A lone methionine stood among the arginines and lysines of a helical site on a serine-tRNA synthetase N-terminal domain-containing protein from Eubacteriales.

The target sequence: MLDIKFLRENPEVVKQNIRNKFQDYKLEKVDEVLKLDQENRDIKKEVESLRAERNKLSKQIGGLMAQGKKDEAEEIKKQVASQAERLNELSEKERNVEEELKKIMMIIPNIIDSSVPIGKDDSENVEVQKYGEPFVPEFEIPYHTEIIGKI

The starting binder, a helical miniprotein of 89 residues: SREELLDPIRFLRQLEKKAGKMSPEDLYELLEFYIALLVEDAESEEARREFRSLLRYVRRLPQQGGSEEDAEEAFRRLIEIIEEEAENQ

Modelled complex:
Amino acid sequence: MLDIKFLRENPEVVKQNIRNKFQDYKLEKVDEVLKLDQENRDIKKEVESLRAERNKLSKQIGGLMAQGKKDEAEEIKKQVASQAERLNELSEKERNVEEELKKIMMIIPNIIDSSVPIGKDDSENVEVQKYGEPFVPEFEIPYHTEIIGKI
Amino acid sequence: SREELLDPIRFLRQLEKKAGKMSPEDLYELLEFYIALLVEDAESEEARREFRSLLRYVRRLPQQGGSEEDAEEAFRRLIEIIEEEAENQ
């Protein structure tokens, strides 16, 4: 399975690999993954922010109760409760987006070692998982025989 | 997240130092509230299971006449669970 960081940073390389494998029907899936990845990151940021605020409010509750200020503590408990609904919604969204992202990432072909040029009929032979290993490829993404110039 | 786990530890330690200033009933109420939040935030199923078990125990104590000593034990156990979870990060 392709690394999401690599896809995020090199979407055109991944799309070209898809074209080289004659799987053009998968090109829109790359854009779909990028959209889901951005949504996932935005959700995670909001979840982290809401959890941090909730922890801060919860600390205030403890301090107020230790001072005998139970009415003020109850007000803050209401604030925490009202945020819990949003936090649960976001947590469910995060799970759903991650599941969909994983499904689509499974169908996007891995990038093969650049030593297998197009002229070797790469597109027909690649599906057999003959590359070395999971995702060392951040090194020298394709080299001369498939791509003019370096990447 | 690490920040969320460390923040609860600091909060609980400060609260433990103040526990003698609260009635046992208020202490149980605060414990229940906070443990319920930790169940929601647990990053591992193991930690979530331990927090749920502790939550169930704390909910019963007021109904069974729980003492200040029972509340202090619940605090100690809660801190242990949080510390164990942080070490696995």

All structures and outcomes here were computed, and none was confirmed by experiment. Each round edited the binder and compared the result with the incumbent, the best design so far. The first incumbent had no reliable placement on the target.

## Round 1: E4F/Y34Q

E4F/Y34Q left predicted binding essentially unchanged, and the starting design stayed. Helix 1 traded an acid for an aromatic ring, and helix 2 traded a ring for an amide. Neither design docked convincingly, so there were no contacts to compare.

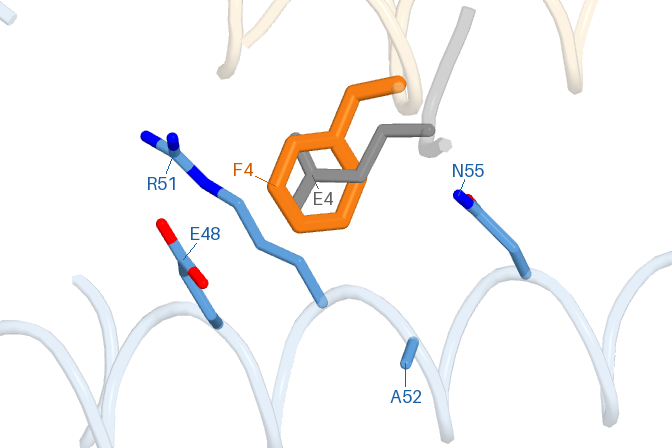
E4F near target E48, R51, A52 and N55, with the old side chain gray, the new one orange and target residues blue. Dashes in these pictures mark polar contacts in a single prediction; some don't hold up in repeat predictions, and the text doesn't count them.

## Round 2: Q63E

Q63E made no appreciable difference to predicted affinity and was dropped. It added a negative charge to helix 3, but the binder's placement remained uncertain.

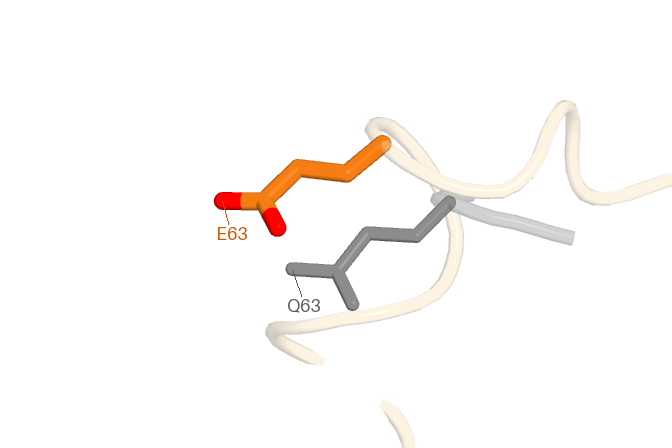
Q63E, with no target residue close enough to be drawn.

## Round 3: P8Q

With P8Q the binder was predicted to bind more tightly, and it became the incumbent. A defined pose emerged, in which Q8 only grazed target N55. So light a contact seemed an unlikely explanation. Proline lacks a backbone amide hydrogen, and replacing it may have let helix 1 form more regularly.

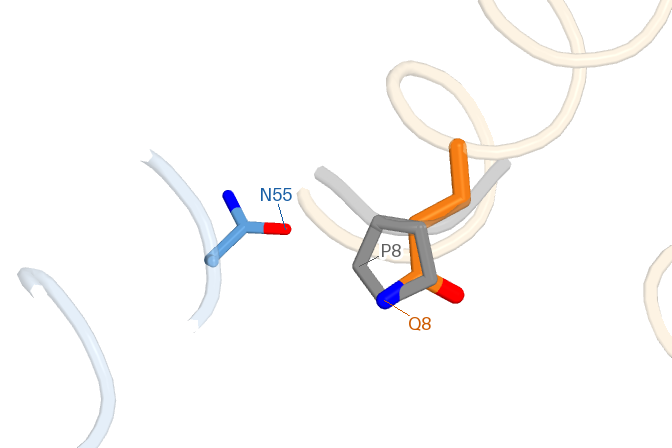
P8Q beside target N55.

## Round 4: M22V/L37D

Predicted binding was much weaker for M22V/L37D, which was discarded. Binder M22, in a loop, had rested against target M65 and A66, while L37 in helix 2 brushed target R54 and S58. The variant had no dependable pose. Valine may have been too short to replace methionine, though the aspartate could also have been responsible.

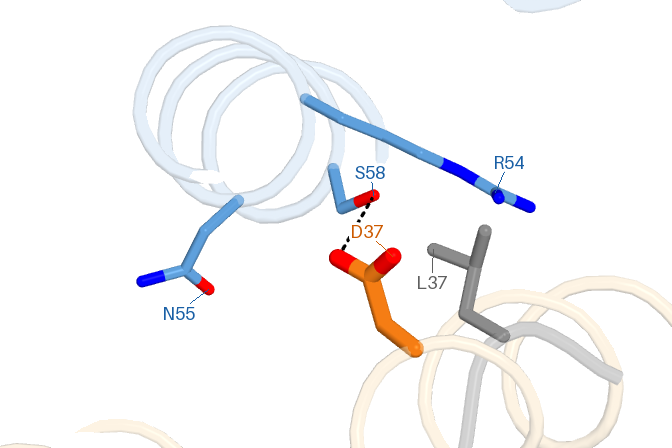
L37D with target R54, N55 and S58.

## Round 5: Y34F/L37N

Y34F/L37N was predicted to bind about as well as the incumbent, which remained. F34 still lay against target S58 but, lacking a hydroxyl, lost the hydrogen bond to its backbone. N37 made a hydrogen bond to S58 and settled against target R54, while binder F33 lost contact with target K77. Gains and losses may have cancelled.

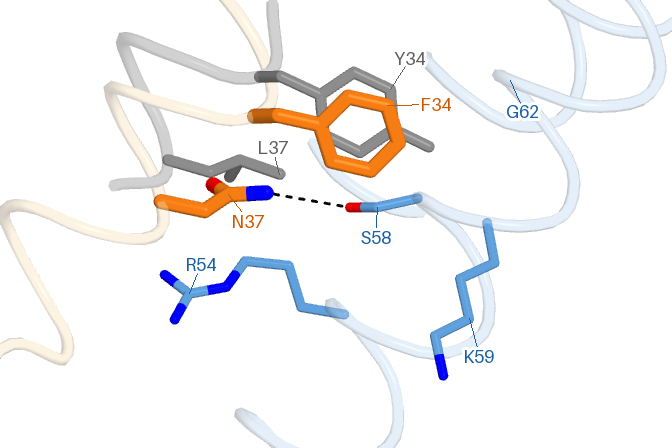
Y34F and L37N with target R54, S58, K59 and G62.

## Round 6: F33Q/Y34S

F33Q/Y34S lowered predicted affinity and was not kept. Binder F33 had covered target I61, K77 and V80, and Y34 had engaged target S58. With polar side chains replacing both rings in helix 2, the pose became uncertain, plausibly because too little nonpolar surface remained to bury.

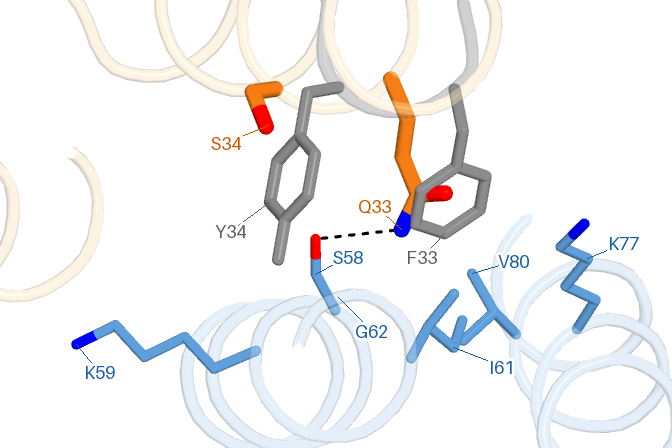
F33Q and Y34S with target S58, K59, I61, G62, K77 and V80.

## Round 7: M22V/L37G

The M22V/L37G variant was predicted to bind far more weakly and was set aside. As in round 4, no reliable pose survived. The shared valine cast suspicion on losing methionine's reach to target M65 and A66. However, aspartate and glycine are both poor helix formers, so position 37 could have contributed each time.

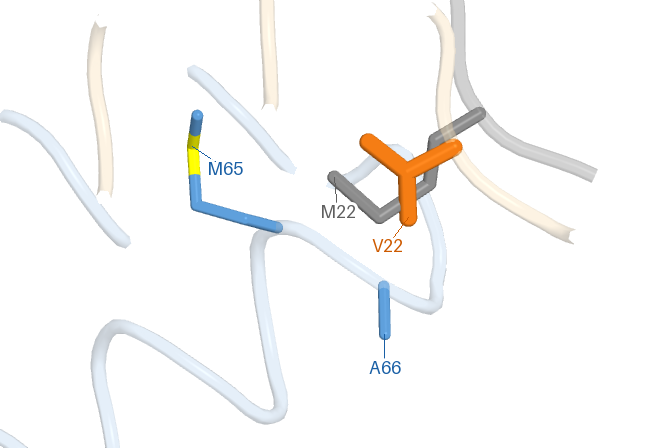
M22V with target M65 and A66.

## Round 8: E29V/Y34F

Predicted binding weakened with E29V/Y34F, leaving the incumbent in place. In helix 2, V29 kept the contact with target M65 and removed a like-charge approach to target E74, but gave up the salt bridge to target K77. F34 again lost the hydrogen bond to the target's S58 backbone. The polar losses apparently outweighed any relief from repulsion.

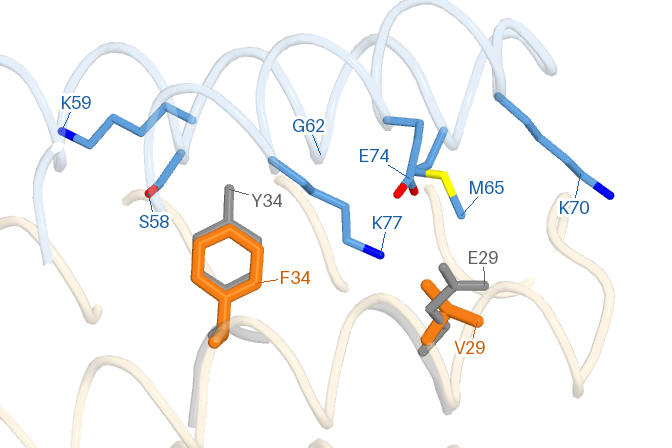
E29V and Y34F with target S58, K59, G62, M65, K70, E74 and K77.

## Round 9: D7E/F33S

D7E/F33S was predicted to bind much worse and went no further. Binder D7 in helix 1 had formed a salt bridge with target K59, and the variant could no longer be placed with confidence. Since glutamate preserved the charge, the likelier cause was serine, too small and polar to cover target I61 and V80.

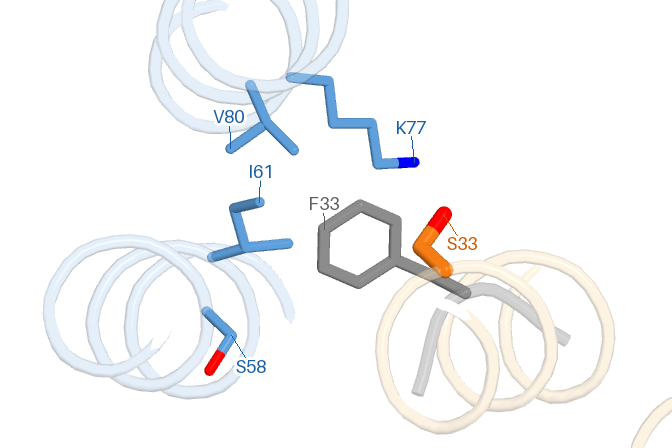
F33S with target S58, I61, K77 and V80.

## Round 10: D7E/D41I

For D7E/D41I predicted affinity was lower, and the incumbent held. E7 retained the salt bridge to target K59. In helix 2, I41 replaced a salt bridge to target R54 with glancing contacts to R54 and target I151, and binder L30 came away from target G62. Removing the arginine's acidic partner was the more probable cost.

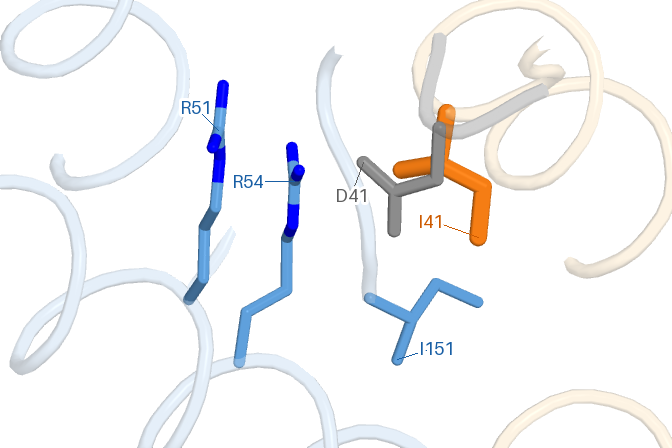
D41I with target R51, R54 and I151.

## Round 11: F33I

F33I alone left predicted affinity about level and was not adopted. Isoleucine only skimmed target S58, I61 and K77, but binder L30 now met I61, and Y34 gained a hydrogen bond to the backbone of target G62. The smaller hydrophobic residue seemed to let its neighbours make up for the missing ring.

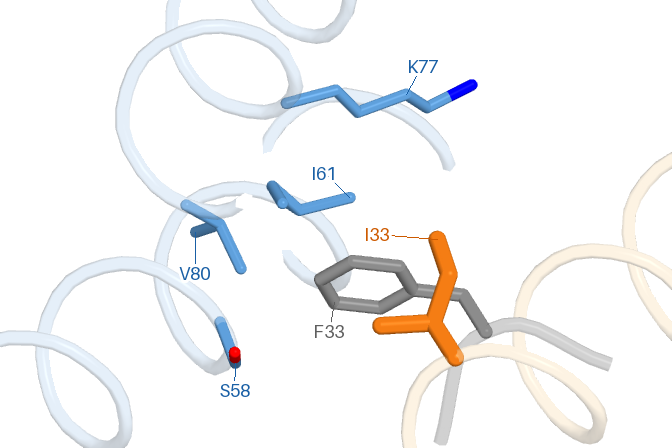
F33I with target S58, I61, K77 and V80.

## Round 12: D26N/D41Y

Predicted binding fell sharply with D26N/D41Y, and the pair was rejected. These helix 2 aspartates had formed salt bridges, D26 with target K70 and D41 with target R54. Neutralizing both left no trustworthy pose. That suggested charge pairing helped position the helix, although tyrosine's bulk may also have mattered.

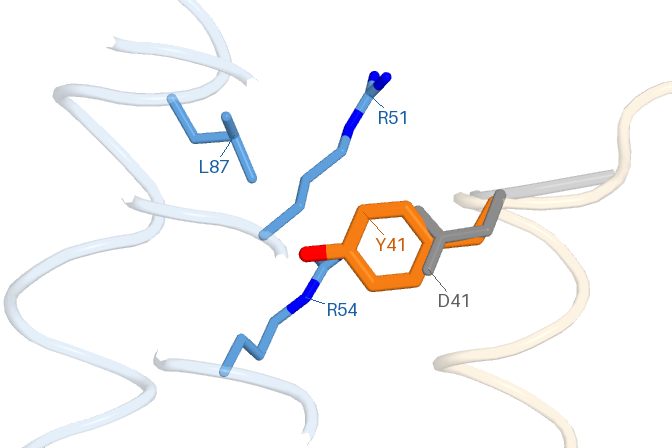
D41Y, with the variant laid onto the earlier design's pose, near target R51, R54 and L87.

## Round 13: E40F/I81L

E40F/I81L raised predicted affinity and became the incumbent. Position 40 in helix 2 gave up a salt bridge to target R54 and instead laid a ring against target L87 and N88. Binder E4 gained a salt bridge to target R51 and Y34 a hydrogen bond to the target's G62 backbone, while E29 left target M65.

Position 81 in helix 4 made no lasting target contact before or after. New nonpolar burial by F40 was therefore the natural explanation, though the edits were never separated.

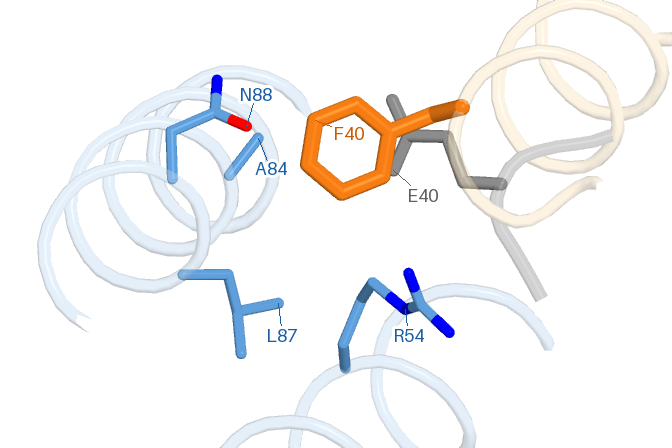
E40F with target R54, A84, L87 and N88.

## Round 14: E87A

Predicted binding was much the same after E87A, which was not retained. This binder position in helix 4 had no persistent target contact as either glutamate or alanine, consistent with its charge mattering little.

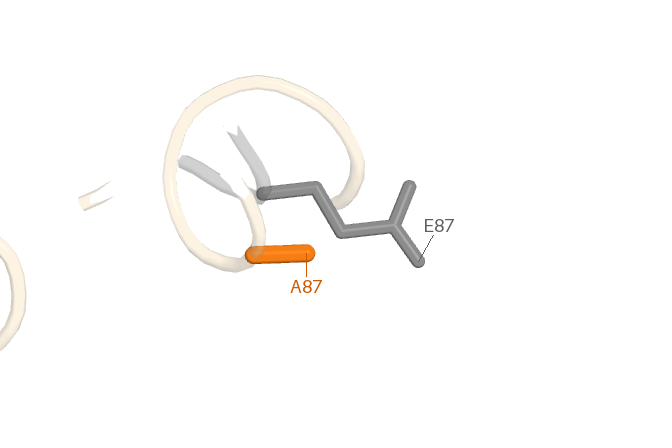
E87A, with no target residue near enough to be drawn.

## Round 15: E4K/F33G

E4K/F33G was predicted to bind far worse and was discarded. Lysine put a positive charge where binder E4 had paired with target R51. Glycine removed the side chain that had covered target S58, I61, K77 and V80. Either could have explained the loss of a defined pose.

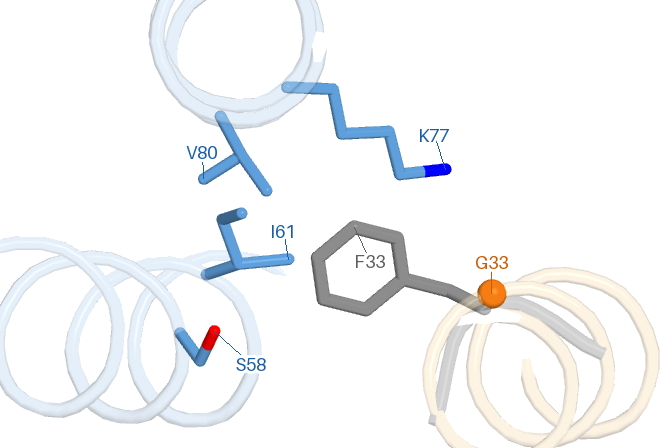
F33G, with the variant laid onto the earlier design's pose, near target S58, I61, K77 and V80.

## Round 16: Y34P

Y34P by itself made predicted binding much weaker, so the tyrosine stayed. It had lain against target S58 and hydrogen-bonded to the backbone of S58 and G62. Proline could not reproduce those bonds and probably distorted helix 2 as well, and the variant found no settled pose.

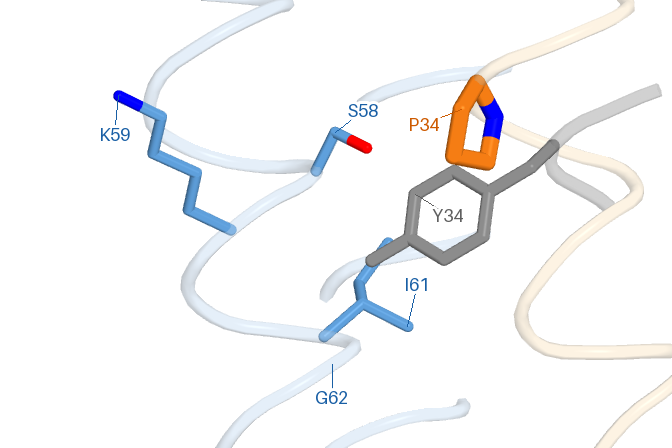
Y34P with target S58, K59, I61 and G62.

## Round 17: L15V/F33L

Predicted affinity was far lower for L15V/F33L, and neither edit was kept. In helix 1, the shorter V15 lost leucine's contact with target G62, and E4 lost its salt bridge to target R51. L33 retained only target I61 among the ring's partners. Since isoleucine had been tolerated at 33, shortening L15 was a plausible culprit, but leucine's different shape at 33 could not be excluded.

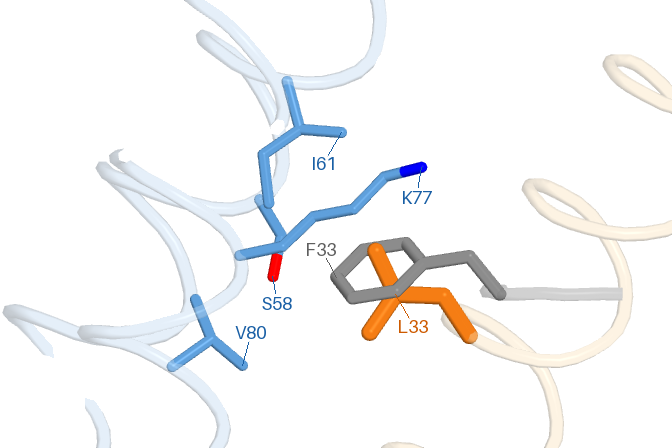
F33L with target S58, I61, K77 and V80.

## Round 18: F33I/L37N

With F33I/L37N the binder was predicted to bind far more tightly, and it took over as incumbent. The pose shifted. I33 contacted only target I61, while N37 replaced leucine's faint contacts with hydrogen bonds to target R54 and S58 and lay against R54. Binder E29 gained packing with target K77, L30 with I61 and F40 with V47, although D26 lost its packing with target K70.

Each edit had appeared in an earlier round with no net effect, but before F40 arrived and, for L37N, without the Y34 hydroxyl. Perhaps the smaller residue at 33 let helix 2 settle where the asparagine could bond well.

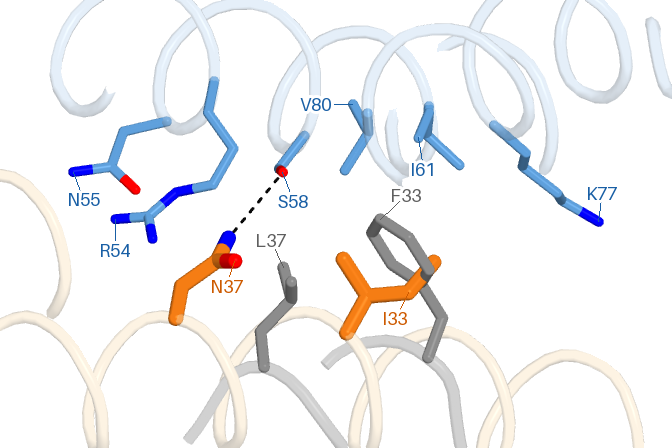
F33I and L37N with target R54, N55, S58, I61, K77 and V80.

## What the target wanted

The best design carried P8Q/F33I/L37N/E40F/I81L. It had a confidently modelled interface and was predicted to bind far better than the start.

Its sequence: SREELLDQIRFLRQLEKKAGKMSPEDLYELLEIYIANLVFDAESEEARREFRSLLRYVRRLPQQGGSEEDAEEAFRRLIELIEEEAENQ

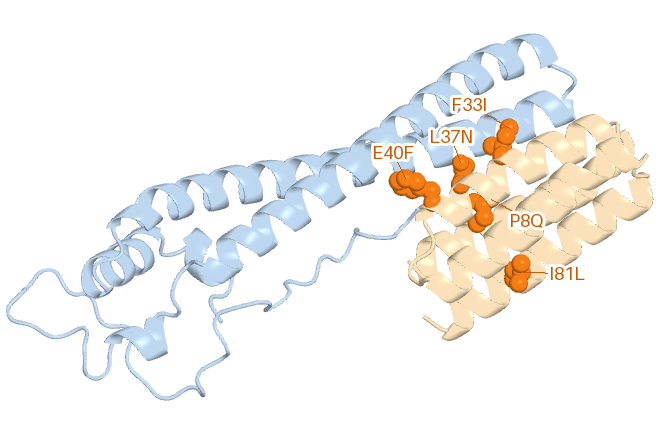
The final complex, with the target pale blue, the binder pale orange and side chains that differ from the start as orange spheres.

The predictions favored an interface carried mainly by binder helix 2, with acids facing the target's basic residues. D26 paired with target K70, E29 with K77, and D41 with R51 and R54, also hydrogen-bonding to N55. From helix 1, E4 joined in at target R51.

Between these charges, the target's I61, G62, M65 and A66 were covered by binder L15, K18, M22, L30 and I33, while F11 lay against target K59. Position 33 suited a sizeable hydrophobic residue, and 40 an aromatic ring against target V47, L87 and S91. Around target S58 the predictions favored hydrogen bonding, from tyrosine at 34 and asparagine at 37.

They disfavored proline at 8 and 34. On the less certain evidence of paired edits, they also argued against small or polar residues at 33, valine at 15 or 22, aspartate or glycine at 37, and removing the acids at 4, 26, 29 and 41.